Antibody substitutions against a bacterial tetratricopeptide repeat protein

Our target is a bacterial tetratricopeptide repeat protein, or possibly one domain of it: MPSSDLTARMYFDQGQTAFTRGDYSGAEEYFKKAVEKDPQYHEAHRFLAESFEKQGFAHRARNAWERLHRITRDTAEQAEIKKRIDAL

Our starting antibody Fv, numbered sequentially along each chain, is: VH: QVQLQQSGDDLVKPGASVKLSCKASGYTFTNHDMDWIKQRPGQGLEWIGRIYPYNLITYYNEIFKGKATLTVDISSSTAYIQLSSLSSEDSAVYFCARLDVLDDAMEYWGQGTSVTVSS VL: DIQMTQSPASLSASVGETVTITCRTSGDVGDSLAWYQQKQGKSPQLLVYNVDYLADGVPSRFSGSGSVTQYTLKISSLQPEDFGNYYCQHPSGDSTTFGGGTKVEIK

Backbone model:
């Protein structure tokens, strides 16, 4: 779900650009800024967690997935996030 | 500037309850977790639990379940811990600390509240 | 739950010395490990997070290292203001654990 905060969306777009280029450390920094602006920004949390996974930071990834899990209301999405957490 | 201002020290009787407060300022209260930590005289730090003010999800150290209850008042940006059935083992300093949701660090701590349980 | 064992429980050192404090964890905590300093009568203060990132304003004589289950806080060129208690911490999304503490005293 996209954020209603314009600055958060700008940071998210920058993170996506970095992520697509394989710059996972740079992507992480932008996704953190997006989450700082909008702590409920689902996709920013998701890509932050994925950025940590790509860098091999399993515990940080697990923490980021748990942060997404607790703000997620959809039962099917909760279950999928749980599977990602358990695989780490 | 982030600040956590805790309530004043308490002297309480065994079997009573006490409610301690931690008023947050300088950040959006619902953006970060609030943790509570116990420290007995001359002892180390013991984690009690965590509350996420946005949706009130709460986590407890198992040994504090039934002893501690964490709540918040979002309108006043204040976190609370209630300690029940007090005994001498509950005499300690109680800290609140903000857990940053991005780096899981506790950069900001309250000044601590001393609770003394006297017979 | 992750258990944290700090060593030594206490140490005595002179100003200018280098000291090392060790934190051993019961399971792999990866890079999720932090260090705090607590001076007597004060609240703890964050020194290091994610193993080796210095918190803002922390002098560079402090450094963290380690991996998997063994982690170290090093204080190079000990200063008078460095005496106090040190705690390691493993944070997670739903809990946190502190080590038992290390008291650093002036010799």
């Amino acid at each position: 779900m996209p954020s209603s905060d314009l600055t958060a969306r700008m940071y998210f777009d920058q993170g996506q650009t970095a992520f697509t280029r394989g710059d996972y450390s740079g992507a992480e920094e932008y996704f953190k800024k997006a989450v700082e602006k909008d702590p409920q920004y689902h996709e920013a949390h998701r890509f932050l967690a994925e950025s940590f996974e790509k860098q091999g930071f399993a515990h940080r990834a697990r923490n980021a997935w748990e942060r997404l899990h607790r703000i997620t209301r959809d039962t099917a999405e909760q279950a999928e996030i749980k599977k990602r957490i358990d695989a780490l | 500037q982030v600040q956590l201002q805790q309530s004043g020290d308490d002297l309480v009787k065994p079997g009573a309850s006490v409610k301690l407060s931690c008023k947050a300022s300088g950040y959006t209260f619902t953006n970060h977790d609030m943790d509570w930590i116990k420290q007995r005289p001359g002892q180390g730090l013991e984690w009690i639990g965590r509350i996420y003010p946005y949706n009130l999800i709460t986590y407890y150290n198992e040994i504090f379940k039934g002893k501690a209850t964490l709540t918040v008042d979002i309108s006043s940006s204040t976190a609370y811990i209630q300690l029940s059935s007090l005994s001498s083992e509950d005499s300690a300093v109680y800290f609140c600390a903000r857990l940053d949701v991005l780096d899981d660090a506790m950069e900001y701590w309250g000044q601590g509240t001393s609770v003394t349980v006297s017979s | 739950d992750i258990q944290m064992t700090q060593s030594p429980a206490s140490l005595s050192a002179s100003v200018g010395e280098t000291v090392t404090i060790t934190c051993r964890t019961s399971g792999d905590v990866g890079d999720s490990l932090a260090w705090y300093q607590q001076k007597q009568g004060k609240s703890p203060q964050l020194l290091v997070y994610n193993v080796d990132y210095l918190a803002d304003g922390v002098p560079s004589r402090f450094s963290g290292s380690g991996s998997v289950t063994q982690y170290t806080l090093k204080i190079s060129s000990l200063q008078p203001e460095d005496f106090g208690n040190y705690y390691c911490q493993h944070p997670s999304g739903d809990s946190t654990t502190f080590g038992g503490g290390t008291k650093v005293e002036i010799k």

Every structure and binding outcome here comes from computation, and nothing has been measured.

The first candidate combines heavy-chain D33->Q with light-chain V29->K, and it ranks worse than the starting design, our baseline. In CDR-H1, D33 forms salt bridges with target R67 and R70, whereas neutral glutamine only brushes R70. The new lysine in CDR-L1 grazes target R62 and N63, and the pose shifts. Removing a negative charge from beside these arginines is a plausible cause, though the lysine may contribute.

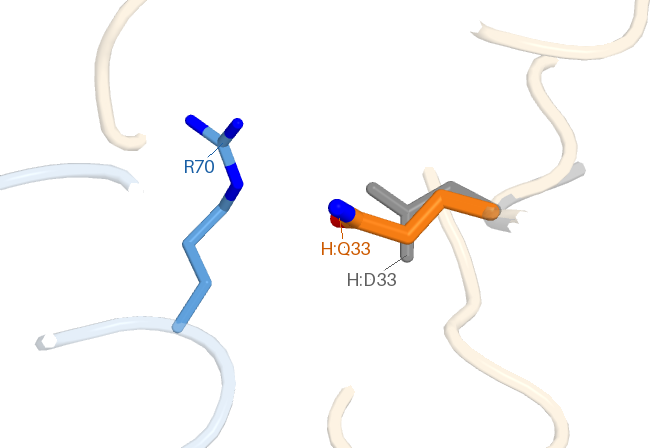
Heavy-chain D33->Q near target R70, with the old binder laid onto the new pose, the old side chain gray, the new one orange and the target blue. These views use one predicted model apiece and draw its polar contacts as dashes; the description keeps to bonds found in a majority of the models.

At the same positions, heavy-chain D33->P with light-chain V29->G is predicted to diminish binding greatly. Neither new residue keeps a steady hold on the target. The antibody moves, and CDR-H2 loses its hydrogen bonds from heavy-chain Y52 to target Q40 and from heavy-chain N55 to the target R70 backbone. Besides removing the charge, these substitutions may disturb loop shape.

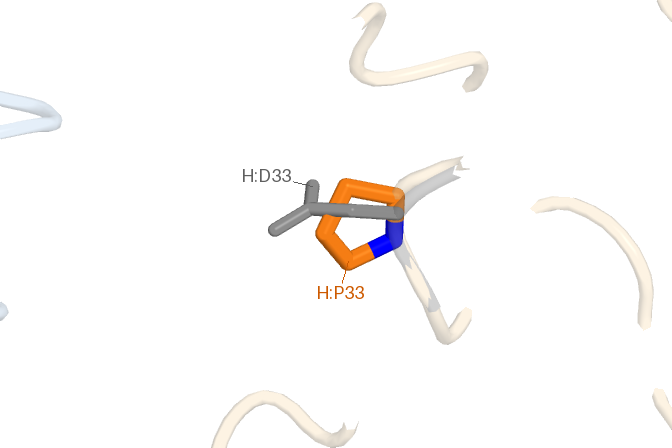
Heavy-chain D33->P, with the old binder laid onto the new pose and no target residue close enough to draw.

Next come heavy-chain Y54->G and L102->V, which together are computed to be unfavorable. Y54, in CDR-H2, rests against target Q40, and glycine gives that up. L102, in CDR-H3, lies across target K32, V35 and E36, while the shorter valine retains only K32. Both substitutions remove surface, so we cannot yet separate their effects.

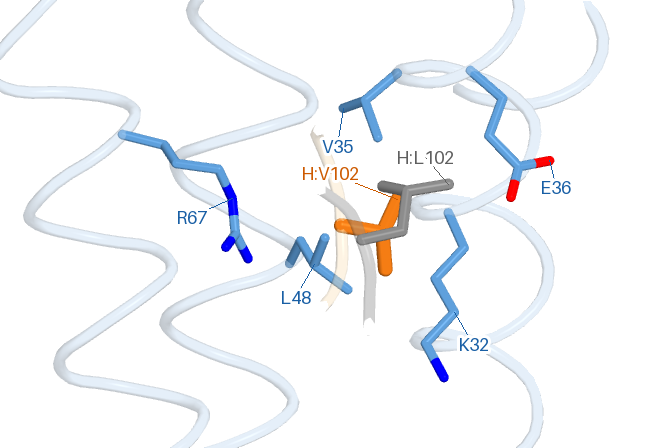
Heavy-chain L102->V with target K32, V35, E36, L48 and R67.

With heavy-chain L102->E and light-chain D31->F, the antibody is far less likely to bind, by the model. No reliable pose emerges, so we can reason only from the old contacts. Glutamate would bring charge to a partly hydrophobic patch beside target E36, and phenylalanine would remove the salt bridge from CDR-L1 to target R60.

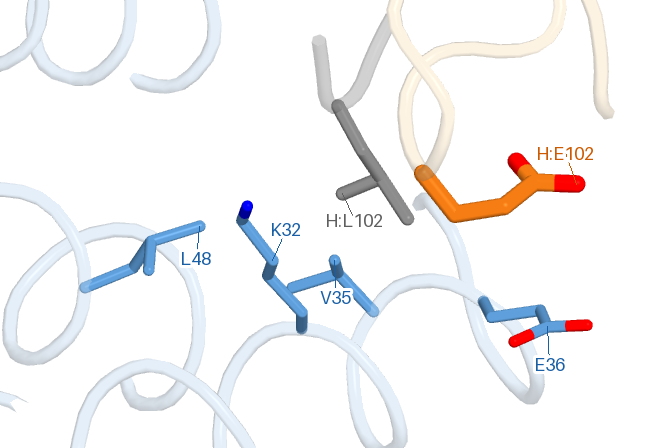
Heavy-chain L102->E with target K32, V35, E36 and L48.

Now we pair heavy-chain D33->E with light-chain D31->T, and the candidate ranks far worse. Glutamate keeps the salt bridge to target R70 but loses the one to R67. Threonine merely skims target R60 and N63, where aspartate paired with R60. The pose shifts, and heavy-chain Y52 and I57 slip off R70. Keeping one of the two negative charges appears insufficient.

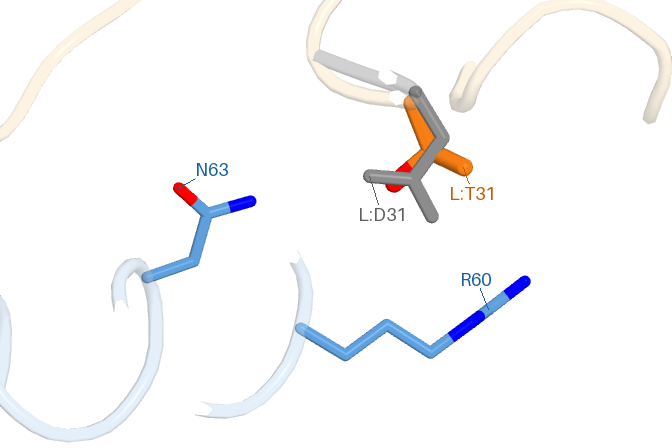
Light-chain D31->T near target R60 and N63, with the old binder laid onto the new pose.

Heavy-chain D33->G together with light-chain D31->F is computed to be strongly unfavorable. The model cannot place this antibody with confidence. Both aspartates are gone, which presumably leaves target R60, R67 and R70 short of negatively charged partners.

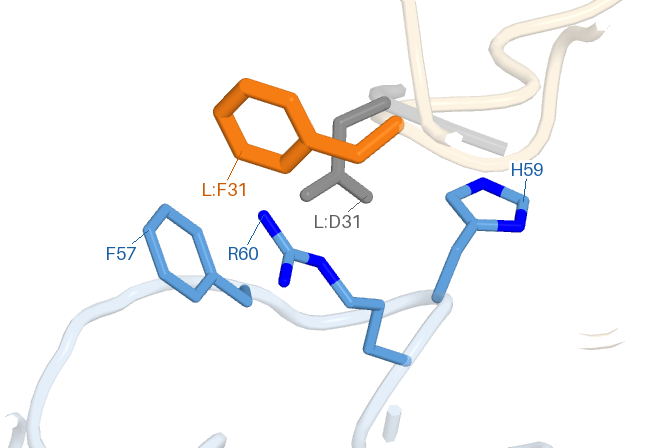
Light-chain D31->F, laid onto the earlier design's pose, with target F57, H59 and R60.

Moving to CDR-H2, heavy-chain Y54->D and Y59->K are predicted to diminish binding sharply. Again there is no trustworthy pose. Aspartate would remove the ring that meets target Q40, and lysine would put positive charge where Y59 just reaches target R70. Either could be responsible.

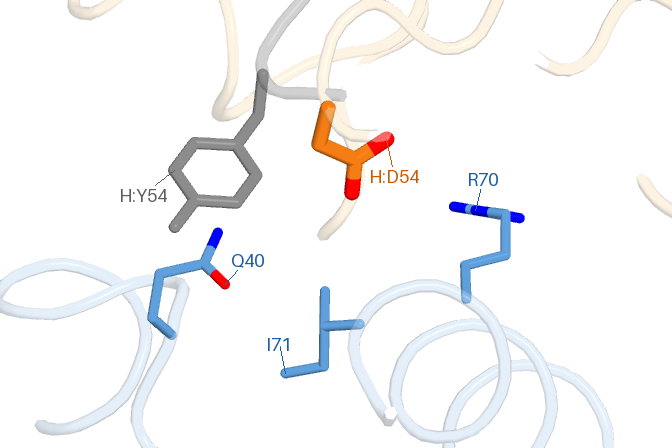
Heavy-chain Y54->D with target Q40, R70 and I71.

The next candidate carries heavy-chain D104->E and light-chain G93->A, and it is predicted to boost binding. In CDR-H3, glutamate preserves the salt bridge to target R67, although aspartate's hydrogen bond to target N63 goes. In CDR-L3, glycine offers backbone hydrogen bonds to target N63 and E66. Alanine keeps the one to N63 and nestles against both residues. A snugger fit with the charge preserved may explain the gain, but neither substitution is tested alone. Both enter the baseline.

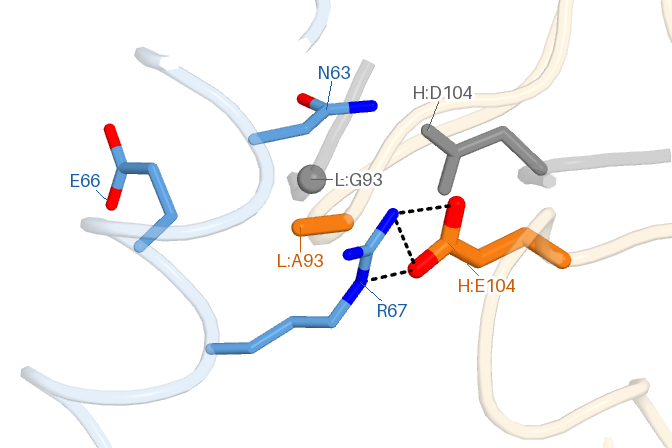
Light-chain G93->A and heavy-chain D104->E with target N63, E66 and R67.

On this new baseline, heavy-chain L102->V with light-chain S92->T ranks about the same. Valine keeps target K32 and picks up L48, while giving up V35, E36 and a backbone hydrogen bond to R67. Threonine, like serine, only grazes target N63. This looks like an even exchange of hydrophobic contacts, and the baseline stays.

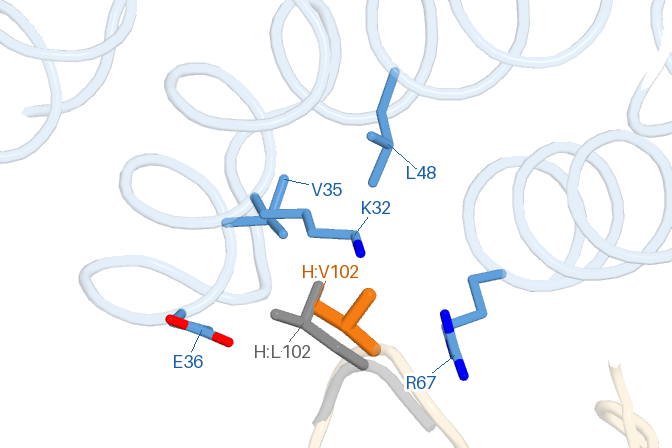
Heavy-chain L102->V among target K32, V35, E36, L48 and R67.

We return to heavy-chain Y54->G and L102->V, now on the updated baseline, and the pair ranks far worse. Valine meets target K32 and L48 and keeps the backbone bond to R67. Glycine, however, abandons target Q40 and I71, and a new salt bridge from heavy-chain D103 to target K32 does not make up the difference. Since the previous candidate tolerates valine, suspicion falls on the missing tyrosine.

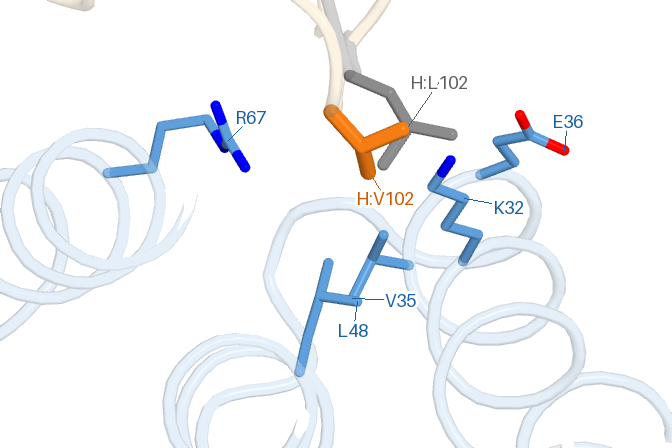
Heavy-chain L102->V beside target K32, V35, E36, L48 and R67.

Combining heavy-chain L102->V with light-chain V29->I leaves predicted binding essentially unchanged. Valine again settles against target K32 and L48. Isoleucine remains at the fringe of target H59, just like the residue it replaces, so its extra carbon seems to find little to do. Neither substitution is kept.

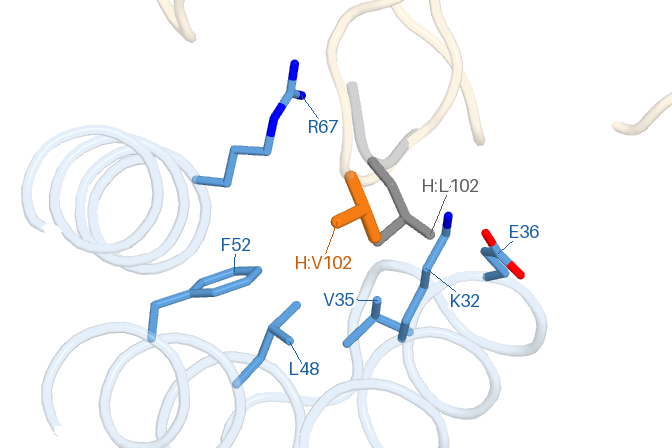
Heavy-chain L102->V with target K32, V35, E36, L48, F52 and R67.

Heavy-chain Y52->D and light-chain A93->I make the antibody less likely to bind, by the model. Aspartate gains a salt bridge to target R70 but forfeits tyrosine's hydrogen bond to Q40. The bulkier isoleucine leaves target N63 and E66 for R67 and R70, while heavy-chain N55 and I57 lose their hold on R70. So an added salt bridge need not pay off when the surrounding fit is disturbed.

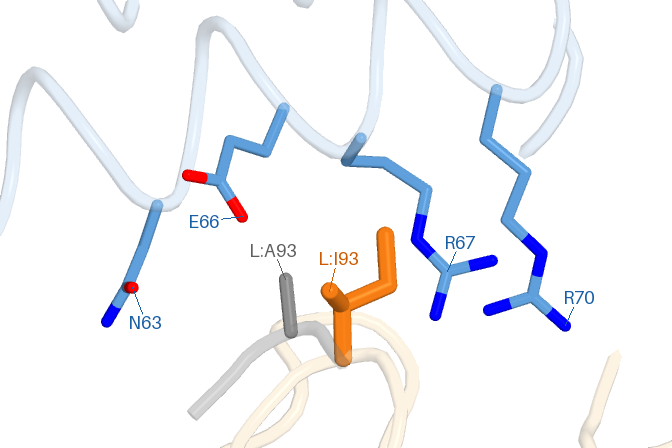
Light-chain A93->I with target N63, E66, R67 and R70.

The pairing of heavy-chain Y52->P and L102->S is computed to be highly unfavorable. Proline loses the hydrogen bond to target Q40 and scarcely reaches R70. Small, polar serine retains only target K32. Heavy-chain Y59 now engages R70, but N55 and I57 let go of it. Both CDR-H2 and CDR-H3 seem to lose their close fit.

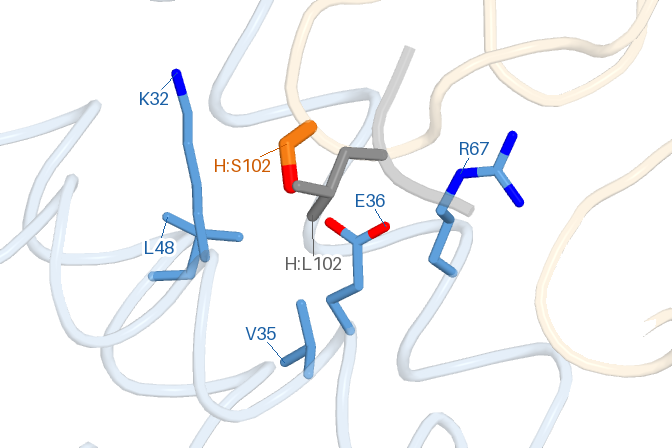
Heavy-chain L102->S with target K32, V35, E36, L48 and R67.

Now heavy-chain L102->V comes with light-chain S32->V, and the antibody is more likely to bind, by the model. The heavy-chain valine sits against target K32 and L48 with its backbone bond to R67 intact, and neighboring V101 takes up target V35. In CDR-L1, serine hardly reaches target N63, whereas valine lies against H59 and R60. Because L102->V makes little difference alongside conservative substitutions, the new light-chain contact is the likelier source of the gain, though it is not isolated. We carry both into the baseline.

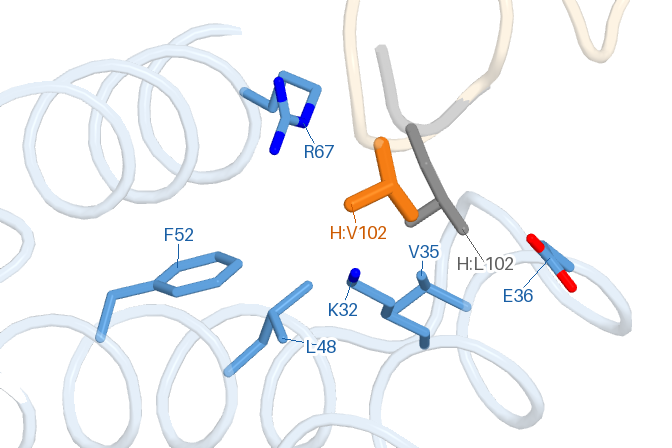
Heavy-chain L102->V among target K32, V35, E36, L48, F52 and R67.

From here, heavy-chain Y52->R with light-chain S92->M ranks far worse. The model finds no dependable arrangement for the complex. Arginine would replace the ring that bridges target Q40 and R70 and bring a like charge to R70. Methionine adds bulk near target N63, which may also matter.

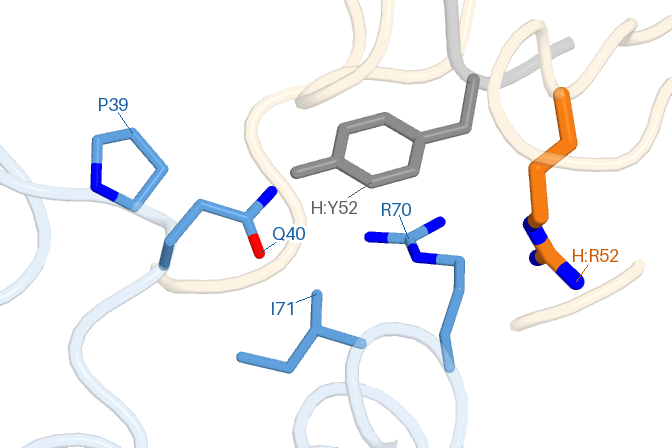
Heavy-chain Y52->R with target P39, Q40, R70 and I71.

Light-chain D28->E and N50->R are predicted to diminish binding. The bond from light-chain position 28 to target H59 uses the backbone and survives. In CDR-L2, arginine still leans on target R60, as asparagine does, and forms a salt bridge with the target's own E28. Yet it also puts positive charge next to R60, and that repulsion may outweigh the new pairing.

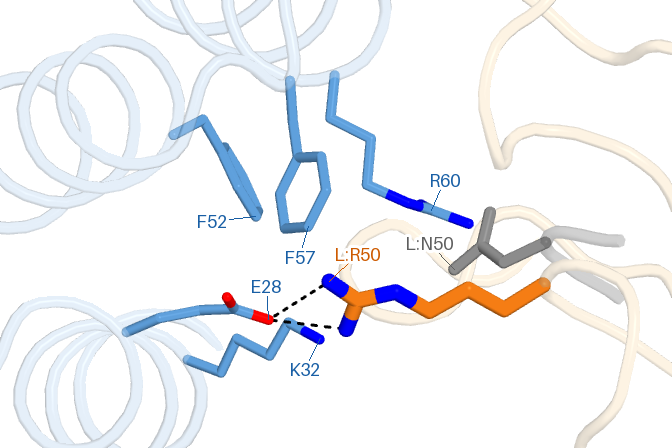
Light-chain N50->R with target E28, K32, F52, F57 and R60.

With heavy-chain Y52->F and Y54->G, the candidate ranks worse. Phenylalanine still lies against target R70, but without a hydroxyl it cannot hydrogen-bond to target Q40. Glycine removes the neighboring ring's contact with Q40 as well. Letting go of that glutamine is the likely cost.

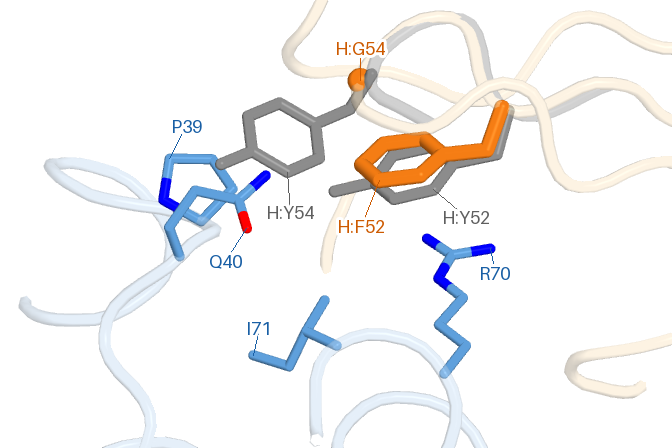
Heavy-chain Y52->F and Y54->G with target P39, Q40, R70 and I71.

Heavy-chain N31->I with light-chain D31->Q is computed to be very unfavorable. Isoleucine keeps target P39 and adds E36. Glutamine stays against target F57 but loses aspartate's contact and salt bridge with R60. Heavy-chain E104 pairs with R60 instead, while heavy-chain Y52 loses its bond to target Q40. The result fits the other replacements of light-chain D31, all of which remove its charge.

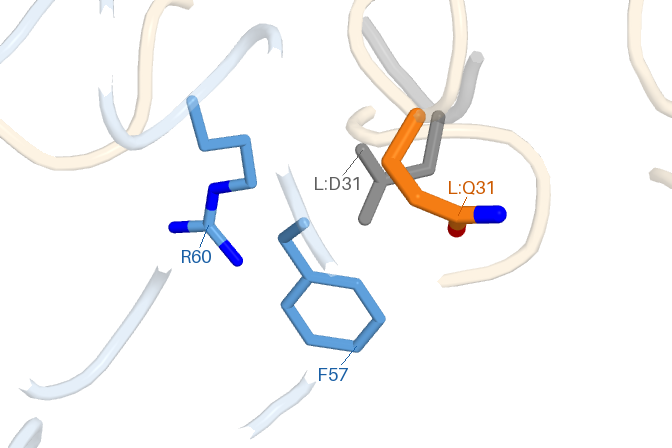
Light-chain D31->Q with target F57 and R60.

The best design therefore carries heavy-chain L102->V and D104->E with light-chain S32->V and G93->A. It ranks far better than the start, and its predicted interface is confident. Its sequence is: VH: QVQLQQSGDDLVKPGASVKLSCKASGYTFTNHDMDWIKQRPGQGLEWIGRIYPYNLITYYNEIFKGKATLTVDISSSTAYIQLSSLSSEDSAVYFCARLDVVDEAMEYWGQGTSVTVSS VL: DIQMTQSPASLSASVGETVTITCRTSGDVGDVLAWYQQKQGKSPQLLVYNVDYLADGVPSRFSGSGSVTQYTLKISSLQPEDFGNYYCQHPSADSTTFGGGTKVEIK

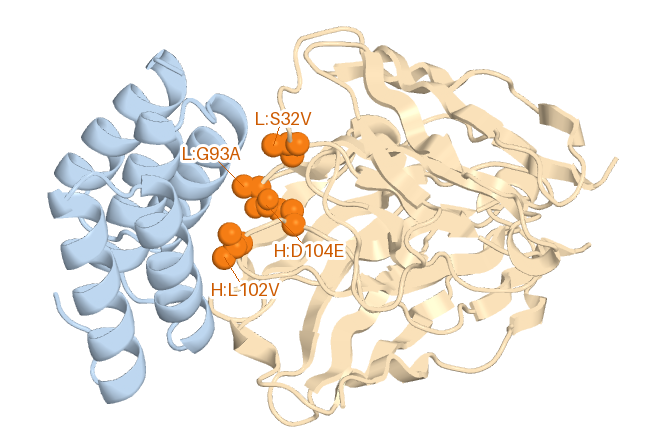
The final complex, with the target pale blue, the binder pale orange and the side chains that differ from the start as orange spheres.

So what does this target want? The predictions favor acidic side chains facing its arginines: heavy-chain D33 at target R70, heavy-chain E104 at R67, and light-chain D31 at R60. They also favor tyrosines at heavy-chain 52 and 54, holding target Q40, with Y52, N55 and I57 gathered around target R70.

Between these anchors, the model prefers compact nonpolar residues. Valine or leucine suits heavy-chain 102 near target K32, valine suits light-chain 32 against target H59 and R60, and alanine suits light-chain 93 against target N63 and E66.

The predictions argue against replacing either anchoring aspartate, stripping the tyrosines, or adding positive charge beside target R60 or R70. They also discourage a polar residue at heavy-chain 102 and extra bulk at light-chain 93. Since every candidate changes two residues, these preferences are inferences, best supported where several candidates agree.